Engineer: The target is gastric triacylglycerol lipase: MNISQMISFWGYPNEEYEVVTEDGYVLGINRIPYGRKNSENKGRRPVVFLQHGLLASATNWISNLPNNSLAFLLADAGYDVWLGNSRGNTWARRNLYYSPDSVEFWAFSFDEMAKYDLPATIDFILKKTGQDQLRYVGHSQGTTIGFIAFSTNPKLAKKIKTFYALAPVATVKYTKTLLNKLMLLPSFLFKSRLDVYLSHNPAGTSVQNVLHWSQAVKSGKFQAFDWGSPVQNMIHFHQPTPPYYNLTDMHVPIAVWNGGNDLLADPEDVDLLLSKLPNLIYHRKIPPYNHLDFIWAMDAPQVIYNEIISMMGEDNK

The starting minibinder is: MTPEEYRRLIEELEVEMIILVGETKSEEERARIVQAYATQIHILFDELTPASQAELRRLGYPDN

Co-folded model of the target and the binder:
């Protein structure tokens, strides 16, 4: 089933749109404008935009039962819910100028998702709904691109009422601690002559995006992609080194939930992140949660989602 | 392996993939490492019980 069919299967309204970014990517997005029990509400519904993480898609928010999927819980609570897709995933694999078979199509990392995907998507949503602001929910890389976009684009940041960050990631300095315990990929899979599928799109993202995360692990810094030489960096940044991203410039009110067992959003990296946020309004650590439990855990509504919805309701007053 | 154990294991594989990609300089080898990750999550999925597979398929795995 596609995203629209999954939404309709549970009896929710679904609208489907395409958003064109400034650099020509065509992003599929879905809307759940109201829930199953509130279709007759005549009032304007507050808008929530849900942004997935690395190697994921809009399906993250709708793949559980309605009482366990954040998108359906929000729609039933009276929100106009929008589901995004980042360039290169299954629902965002088109560009006006470049074929997905080309090297040029895959020459991006999460830098371009923050610079182009988020502004285009958020502006489309606000224009379509006639609203000045929306609530942003990010998971994993979805928080990372929010940090970048809202710290570097003040006009966009003003459009965000509140940022709800699930398993947030800026630095990945402490991920290195886990390397000595991980020998999970069989070496023969990446050293063998298995029929190699030549693709710049393994697992629904670019190799460059994965490499950007690798650079972040090595450096321990929250920094733009290093294009590999001072000359290449000058072409992209007009300076010989990649610029640093500064969380202190992200003034959007933000609430954070993180996991005690999270290997990617490690608690020490999250503590550092929290110390730099000028407008942290809420933080809760969930000791047993790993990175994906924020999406898949059976108790996520009781532990996290109901609290998010309650906080959104207080904001409406 | 339970659906929860499978989900944890693919998180660990993702971390390993990111690190191995950073340890190579060849773009072709980087693509092979990411493809090995994609291959391994499917291999591990196929080794699950039919009941566990059905649960995970409702959640979008392994194709996420």
């Amino acid at each position: 089933m596609n995203i629209s069919q999954m939404i309709s299967f549970w009896g929710y309204p679904n609208e489907e749109y395409e958003v064109v970014t400034e650099d020509g990517y065509v992003l599929g997005i879905n809307r759940i404008p109201y829930g199953r029990k509130n279709s007759e509400n005549k009032g304007r519904r507050p808008v929530v935009f849900l942004q997935h993480g690395l190697l994921a898609s809009a399906t993250n928010w709708i793949s559980n039962l309605p009482n366990n999927s954040l998108a359906f819980l929000l729609a039933d609570a009276g929100y106009d819910v929008w589901l995004g897709n980042s360039r290169g995933n299954t629902w965002a694999r088109r560009n006006l100028y470049y074929s997905p078979d080309s090297v040029e199509f895959w020459a991006f990392s999460f830098d371009e998702m923050a610079k182009y995907d988020l502004p285009a998507t958020i502006d489309f949503i606000l224009k379509k709904t006639g609203q000045d602001q929306l609530r942003y929910v990010g998971h994993s890389q979805g928080t990372t691109i929010g940090f970048i976009a809202f710290s570097t684009n003040p006009k966009l940041a003003k459009k965000i009422k509140t940022f709800y960050a699930l398993a947030p990631v800026a630095t990945v300095k402490y991920t290195k601690t886990l390397l000595n315990k991980l020998m999970l990929l069989p070496s023969f899979l990446f050293k063998s002559r298995l029929d190699v599928y030549l693709s710049h799109n393994p697992a629904g993202t670019s190799v460059q995006n994965v490499l950007h995360w690798s650079q972040a692990v090595k450096s321990g810094k929250f920094q733009a992609f290093d294009w590999g030489s001072p000359v290449q960096n000058m072409i992209h940044f007009h300076q010989p080194t990649p610029p640093y991203y500064n969380l202190t410039d992200m003034h959007v009110p933000i609430a954070v939930w993180n996991g005690g067992n999270d290997l990617l959003a490690d608690p020490e990296d999250v503590d550092l992140l929290l110390s730099k946020l000028p407008n942290l309004i809420y933080h809760r650590k969930i000791p047993p949660y790993n990175h994906l439990d924020f999406i898949w855990a059976m108790d996520a509504p009781q532990v996290i989602y109901n609290e998010i919805i309650s906080m959104m309701g207080e904001d409406n007053k | 392996m339970t659906p929860e154990e499978y989900r944890r294991l693919i998180e660990e594989l993702e971390v390993e993939m990111i690190i191995l990609v950073g340890e190579t300089k060849s773009e072709e080898e980087r693509a092979r490492i990411v493809q090995a990750y994609a291959t391994q999550i499917h291999i591990l999925f196929d080794e699950l019980t039919p009941a566990s597979q059905a649960e995970l398929r409702r959640l979008g795995y392994p194709d996420n």

Analyst: Every structure and every effect on binding here is a computer prediction, not a measurement.

Engineer: Round one edits the binder with E12Y and I33E. In the first helix, E12 lies against target L263; in the second, I33 meets target F190.

Analyst: The pair scores far below the start and is dropped. The model cannot place this binder with confidence. Putting a charge against an aromatic ring may be costly, but the tyrosine could also be responsible.

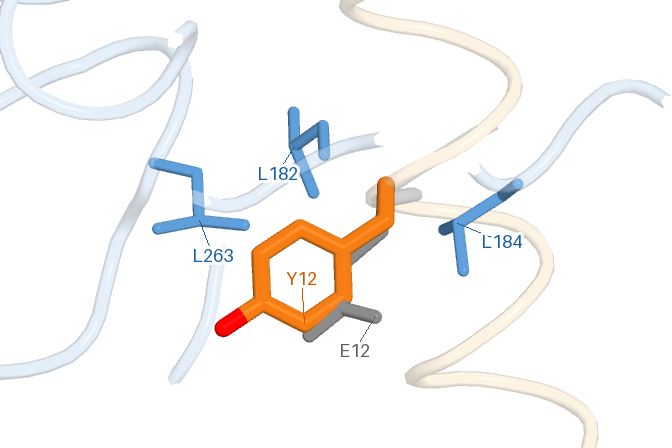
E12Y is overlaid on the earlier pose near L182, L184 and L263, with the old side chain gray, the new one orange and target residues blue. Each close-up shows one of several predicted models, with close polar atoms joined by dashes; a bond that most other predictions lack is treated as absent in the text.

Engineer: What about R7K with N64Q? R7 rests on target W296, and the binder's terminal N64 hydrogen-bonds to the backbone of target L55.

Analyst: Computed binding goes up, making this the parent sequence for further edits. K7 keeps W296 and adds a salt bridge to target D293, while Q64 only grazes L55. The charge pair is a plausible reason, though neither edit is tested alone.

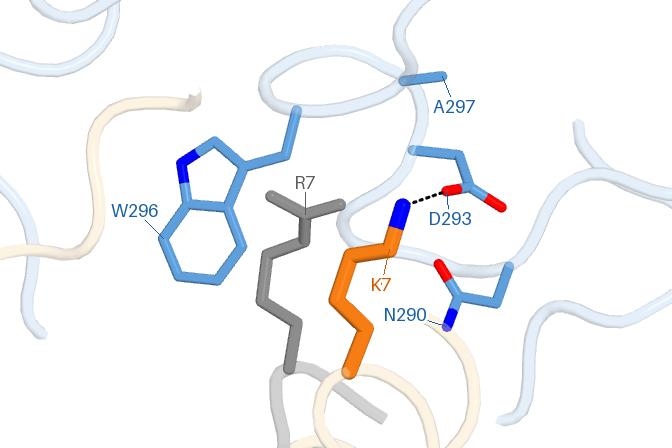
R7K is shown with target N290, D293, W296 and A297.

Engineer: Next come L59N and G60E, late in the second helix. L59 packs against target W296 and M298, and G60's backbone hydrogen-bonds to the target's N64.

Analyst: This scores far above the parent sequence, and both edits are kept. Neither new residue holds a steady contact, but the binder shifts, bringing its K7 against target L292 and D293 and its M17 against V210. The gain may come from that repositioning.

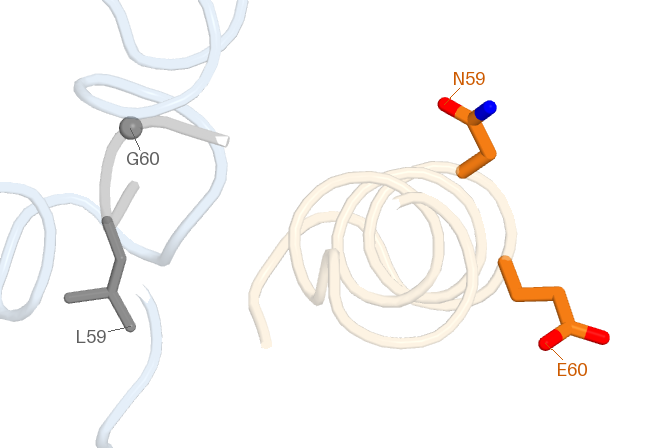
L59N and G60E are shown with the old binder overlaid on the new pose and no target residue near enough to draw.

Engineer: And R30E with A31V, early in that helix? R30 lies on target V207 and L211, while A31 just brushes V207.

Analyst: Computed binding goes down sharply, so neither stays. V31 packs on V207, but E30 keeps only L211, and binder Q35 loses its hydrogen bond to the backbone of target N201. Arginine's long hydrocarbon stem may cover this patch better than glutamate can.

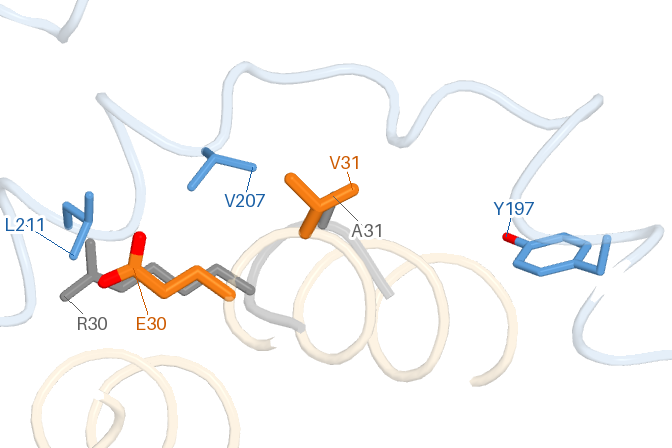
R30E and A31V appear beside target Y197, V207 and L211.

Engineer: Then E23I with R30I? Binder E23 hardly reaches target K218, and R30 has its V207 and L211 contacts.

Analyst: They score far below the parent sequence and are discarded. No reliable pose emerges, so contacts offer no explanation.

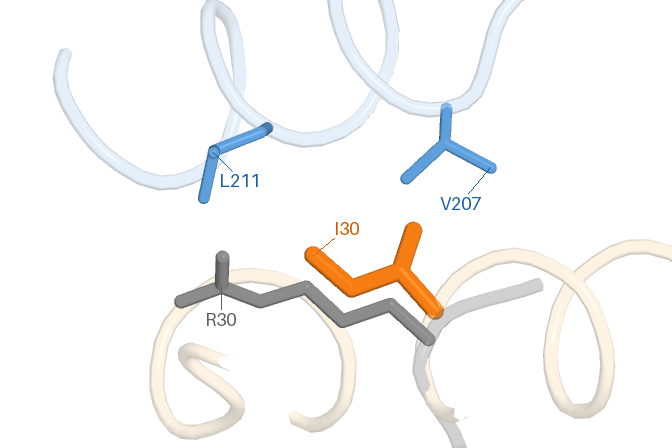
R30I is overlaid on the earlier pose beside target V207 and L211.

Engineer: The next round has K7M and T49P. K7 touches target L292 and W296 and pairs with D293. T49, in the second helix, meets target S63 and W296.

Analyst: Computed binding goes down, and the parent sequence stands. In a shifted pose, M7 keeps the hydrophobic contacts without the salt bridge, and P49 has no steady partner. Either the missing charge or proline's tendency to disrupt helices could account for it.

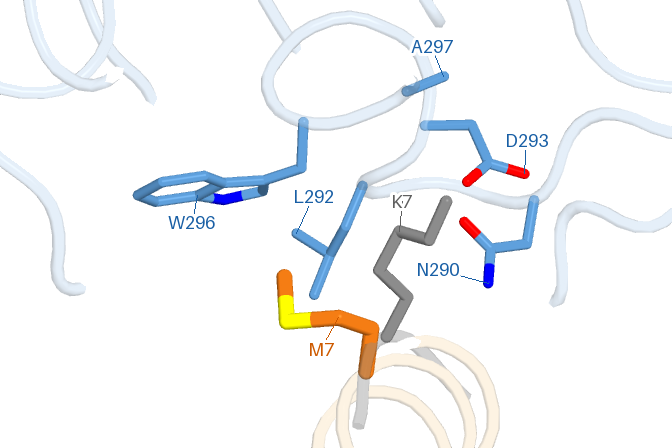
K7M is shown with target L292, D293 and W296.

Engineer: How do E4L and E11H fare? E4 sits near the like charge of target D293. E11, near target D262, packs on L263, N290 and H291 and hydrogen-bonds to the L263 and H291 backbones.

Analyst: They land far below the parent sequence and are rejected. H11 keeps only the L263 hydrogen bond, L4 scarcely touches D293, and the shifted binder loses K7's packing on L292 and D293. E11's hydrogen bonding may matter more than relieving repulsion.

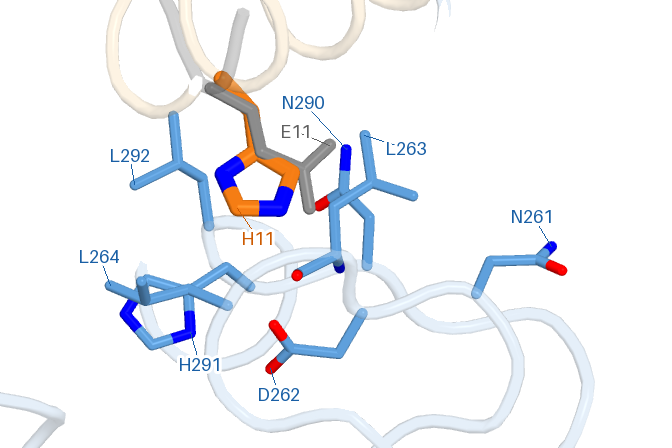
E11H is shown among target D262, L263, N290, H291 and L292.

Engineer: Now G22Y and V34I. In the first helix, G22's backbone hydrogen-bonds to target S214 and K218; in the second, V34 sits on V207 and V210.

Analyst: Computed binding goes down steeply, so both are left behind. I34 keeps the same partners, while Y22 packs on target S214, Q215 and K218 without those hydrogen bonds, and the pose moves. Glycine probably allows a close approach that a ring prevents, though I34 may contribute.

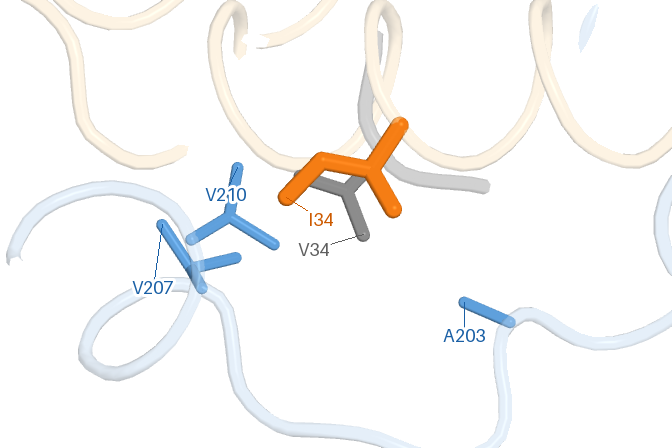
V34I is shown against target A203, V207 and V210.

Engineer: What of E23M with R30W? Again, E23 skims target K218 and R30 covers V207 and L211.

Analyst: This scores far below the parent sequence, with no trustworthy pose, and is dropped. Every R30 replacement so far accompanies a large loss, which suggests arginine matters, but each comes with a second edit.

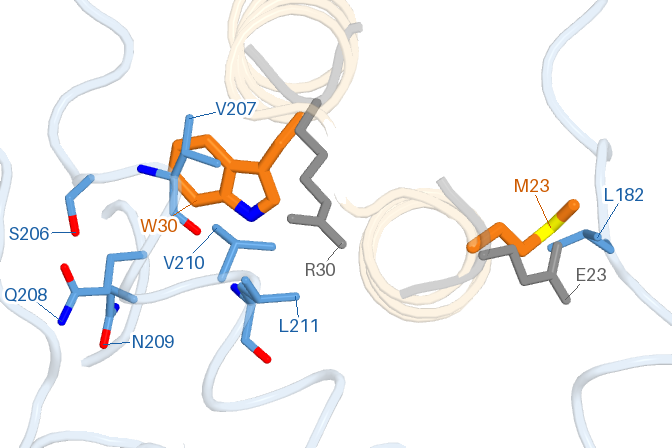
E23M and R30W are overlaid on the earlier pose near target V207, Q208, V210 and L211.

Engineer: Take E16M alone. This first-helix glutamate packs against target L182.

Analyst: Computed binding goes down a long way, so E16 stays. Methionine touches target L182 and L189, but the binder shifts, losing V34's packing on V207 and A38's on L55. A new hydrophobic contact seems to come at the expense of the wider fit.

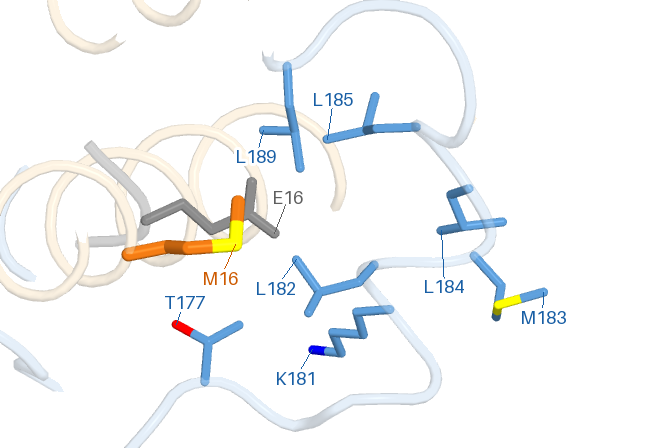
E16M is shown near target L182, L184, L185 and L189.

Engineer: And A31S with Q35M? A31 brushes target V207; Q35 packs on A203 and hydrogen-bonds to the N201 and A203 backbones.

Analyst: The variant scores far below the parent sequence and is set aside. S31 still only brushes V207, M35 just reaches target F190, and the pose changes. Methionine cannot replace glutamine's side-chain hydrogen bonds, which is the likelier cause.

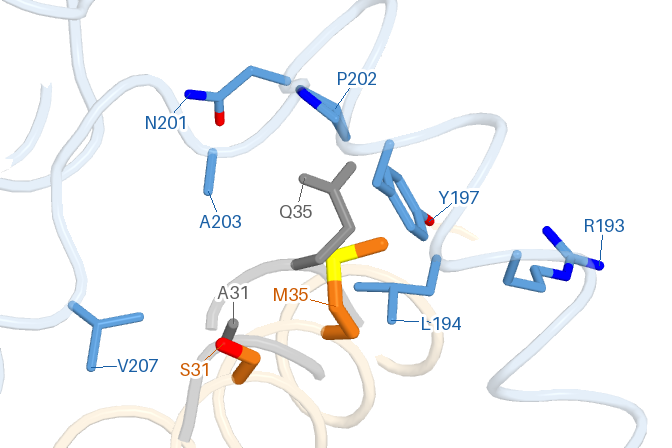
Q35M and A31S appear with target N201, P202, A203 and V207.

Engineer: What does T49R do? The threonine contacts target S63 and W296.

Analyst: Computed binding goes up, and this becomes the parent sequence. R49 keeps both partners. Binder S52 now packs on W296 and hydrogen-bonds to target N64, while Q53 bonds to the S63 backbone. The longer side chain may help seat this stretch of helix.

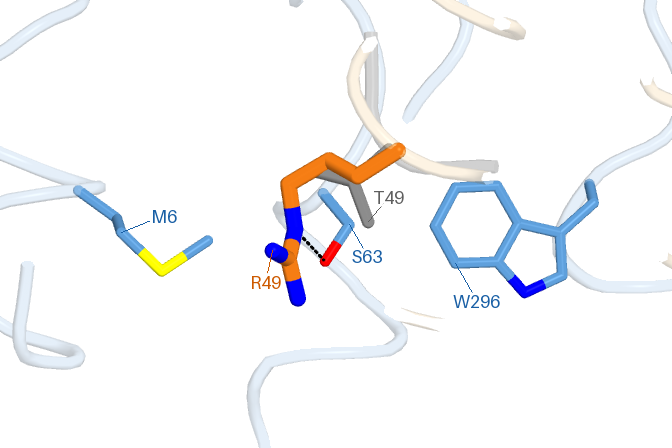
T49R is shown with target M6, S63 and W296.

Engineer: Next is I18V. In the first helix, I18 packs on target W213 and S214, and its backbone hydrogen-bonds to S214.

Analyst: It scores about level with the parent sequence, which keeps I18. Valine makes the same contacts, so the extra carbon appears dispensable.

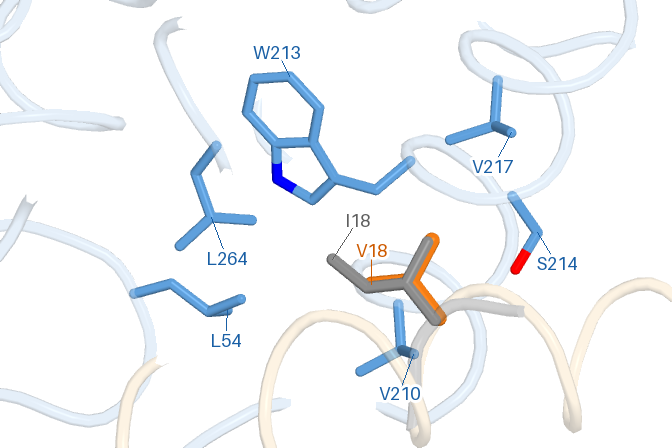
I18V is shown beside target V210, W213, S214 and V217.

Engineer: How about E16R? E16 now only grazes target L182 and L184.

Analyst: That scores below the parent sequence and is not kept. R16 packs on target L185, but the contacts recently gained by binder S52 and Q53 disappear. As with methionine, added packing here seems to unsettle the fit elsewhere.

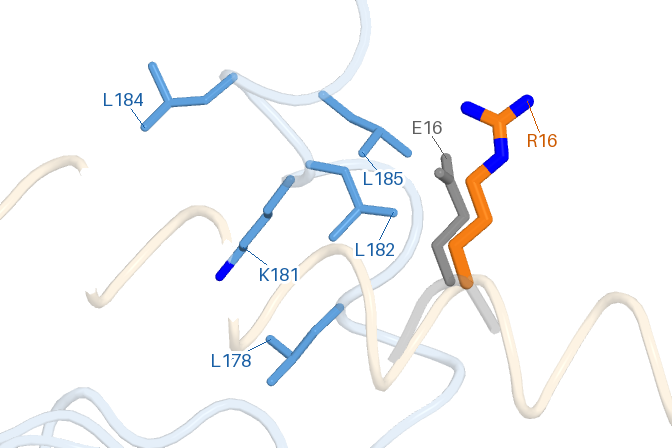
E16R is shown near target K181, L182, L184 and L185.

Engineer: Then R8F and F45V? R8 hydrogen-bonds to the backbone of target N261, and F45, in the second helix, rests on L292 and W296.

Analyst: Computed binding is essentially unchanged, and the parent sequence remains. F8 barely meets target N290, and V45 barely meets W296. The old contacts may be optional, or binder E11's new packing on L292 may compensate.

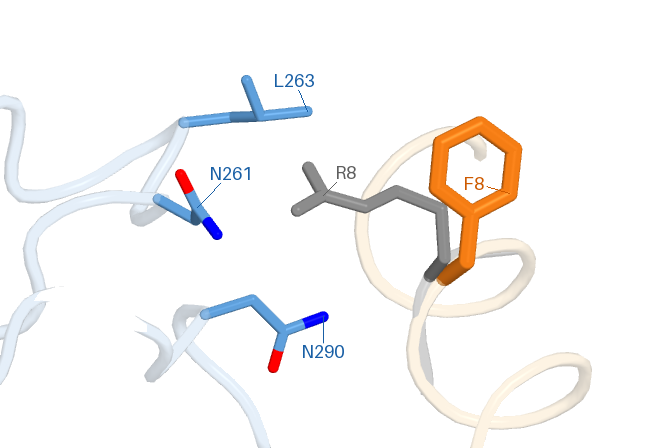
R8F is shown with target N261, L263 and N290.

Engineer: Which design comes out best?

Analyst: The one carrying R7K, T49R, L59N, G60E and N64Q, which scores far above the start and has a confidently predicted interface: MTPEEYKRLIEELEVEMIILVGETKSEEERARIVQAYATQIHILFDELRPASQAELRRNEYPDQ

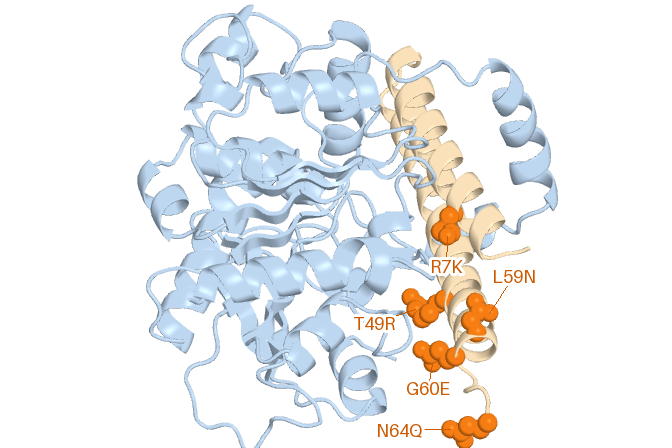
The final complex shows the target in pale blue and the binder in pale orange, with side chains that differ from the start as orange spheres.

Engineer: So what does this target want from a binder?

Analyst: The predictions favor two helices combining hydrophobic packing with well-placed polar groups. Binder M17, V21 and V34 cover target V210, and isoleucine or valine at 18 meets W213. The clearest single preferences are arginine over threonine at 49, beside target S63 and W296, and glutamate over methionine or arginine at 16.

Paired edits suggest, less firmly, lysine at 7 for target D293, glutamate at 11 and glutamine at 35 for hydrogen bonds to the target's backbone, glycine at 22 against S214, and arginine at 30 across V207 and L211. Asparagine at 59 and glutamate at 60 are favored together, and in the final model they reach target M298 and N67 respectively.

The predictions argue against bulk at 22, proline at 49, and trading polar anchors for hydrophobic side chains just because the nearby target surface is oily.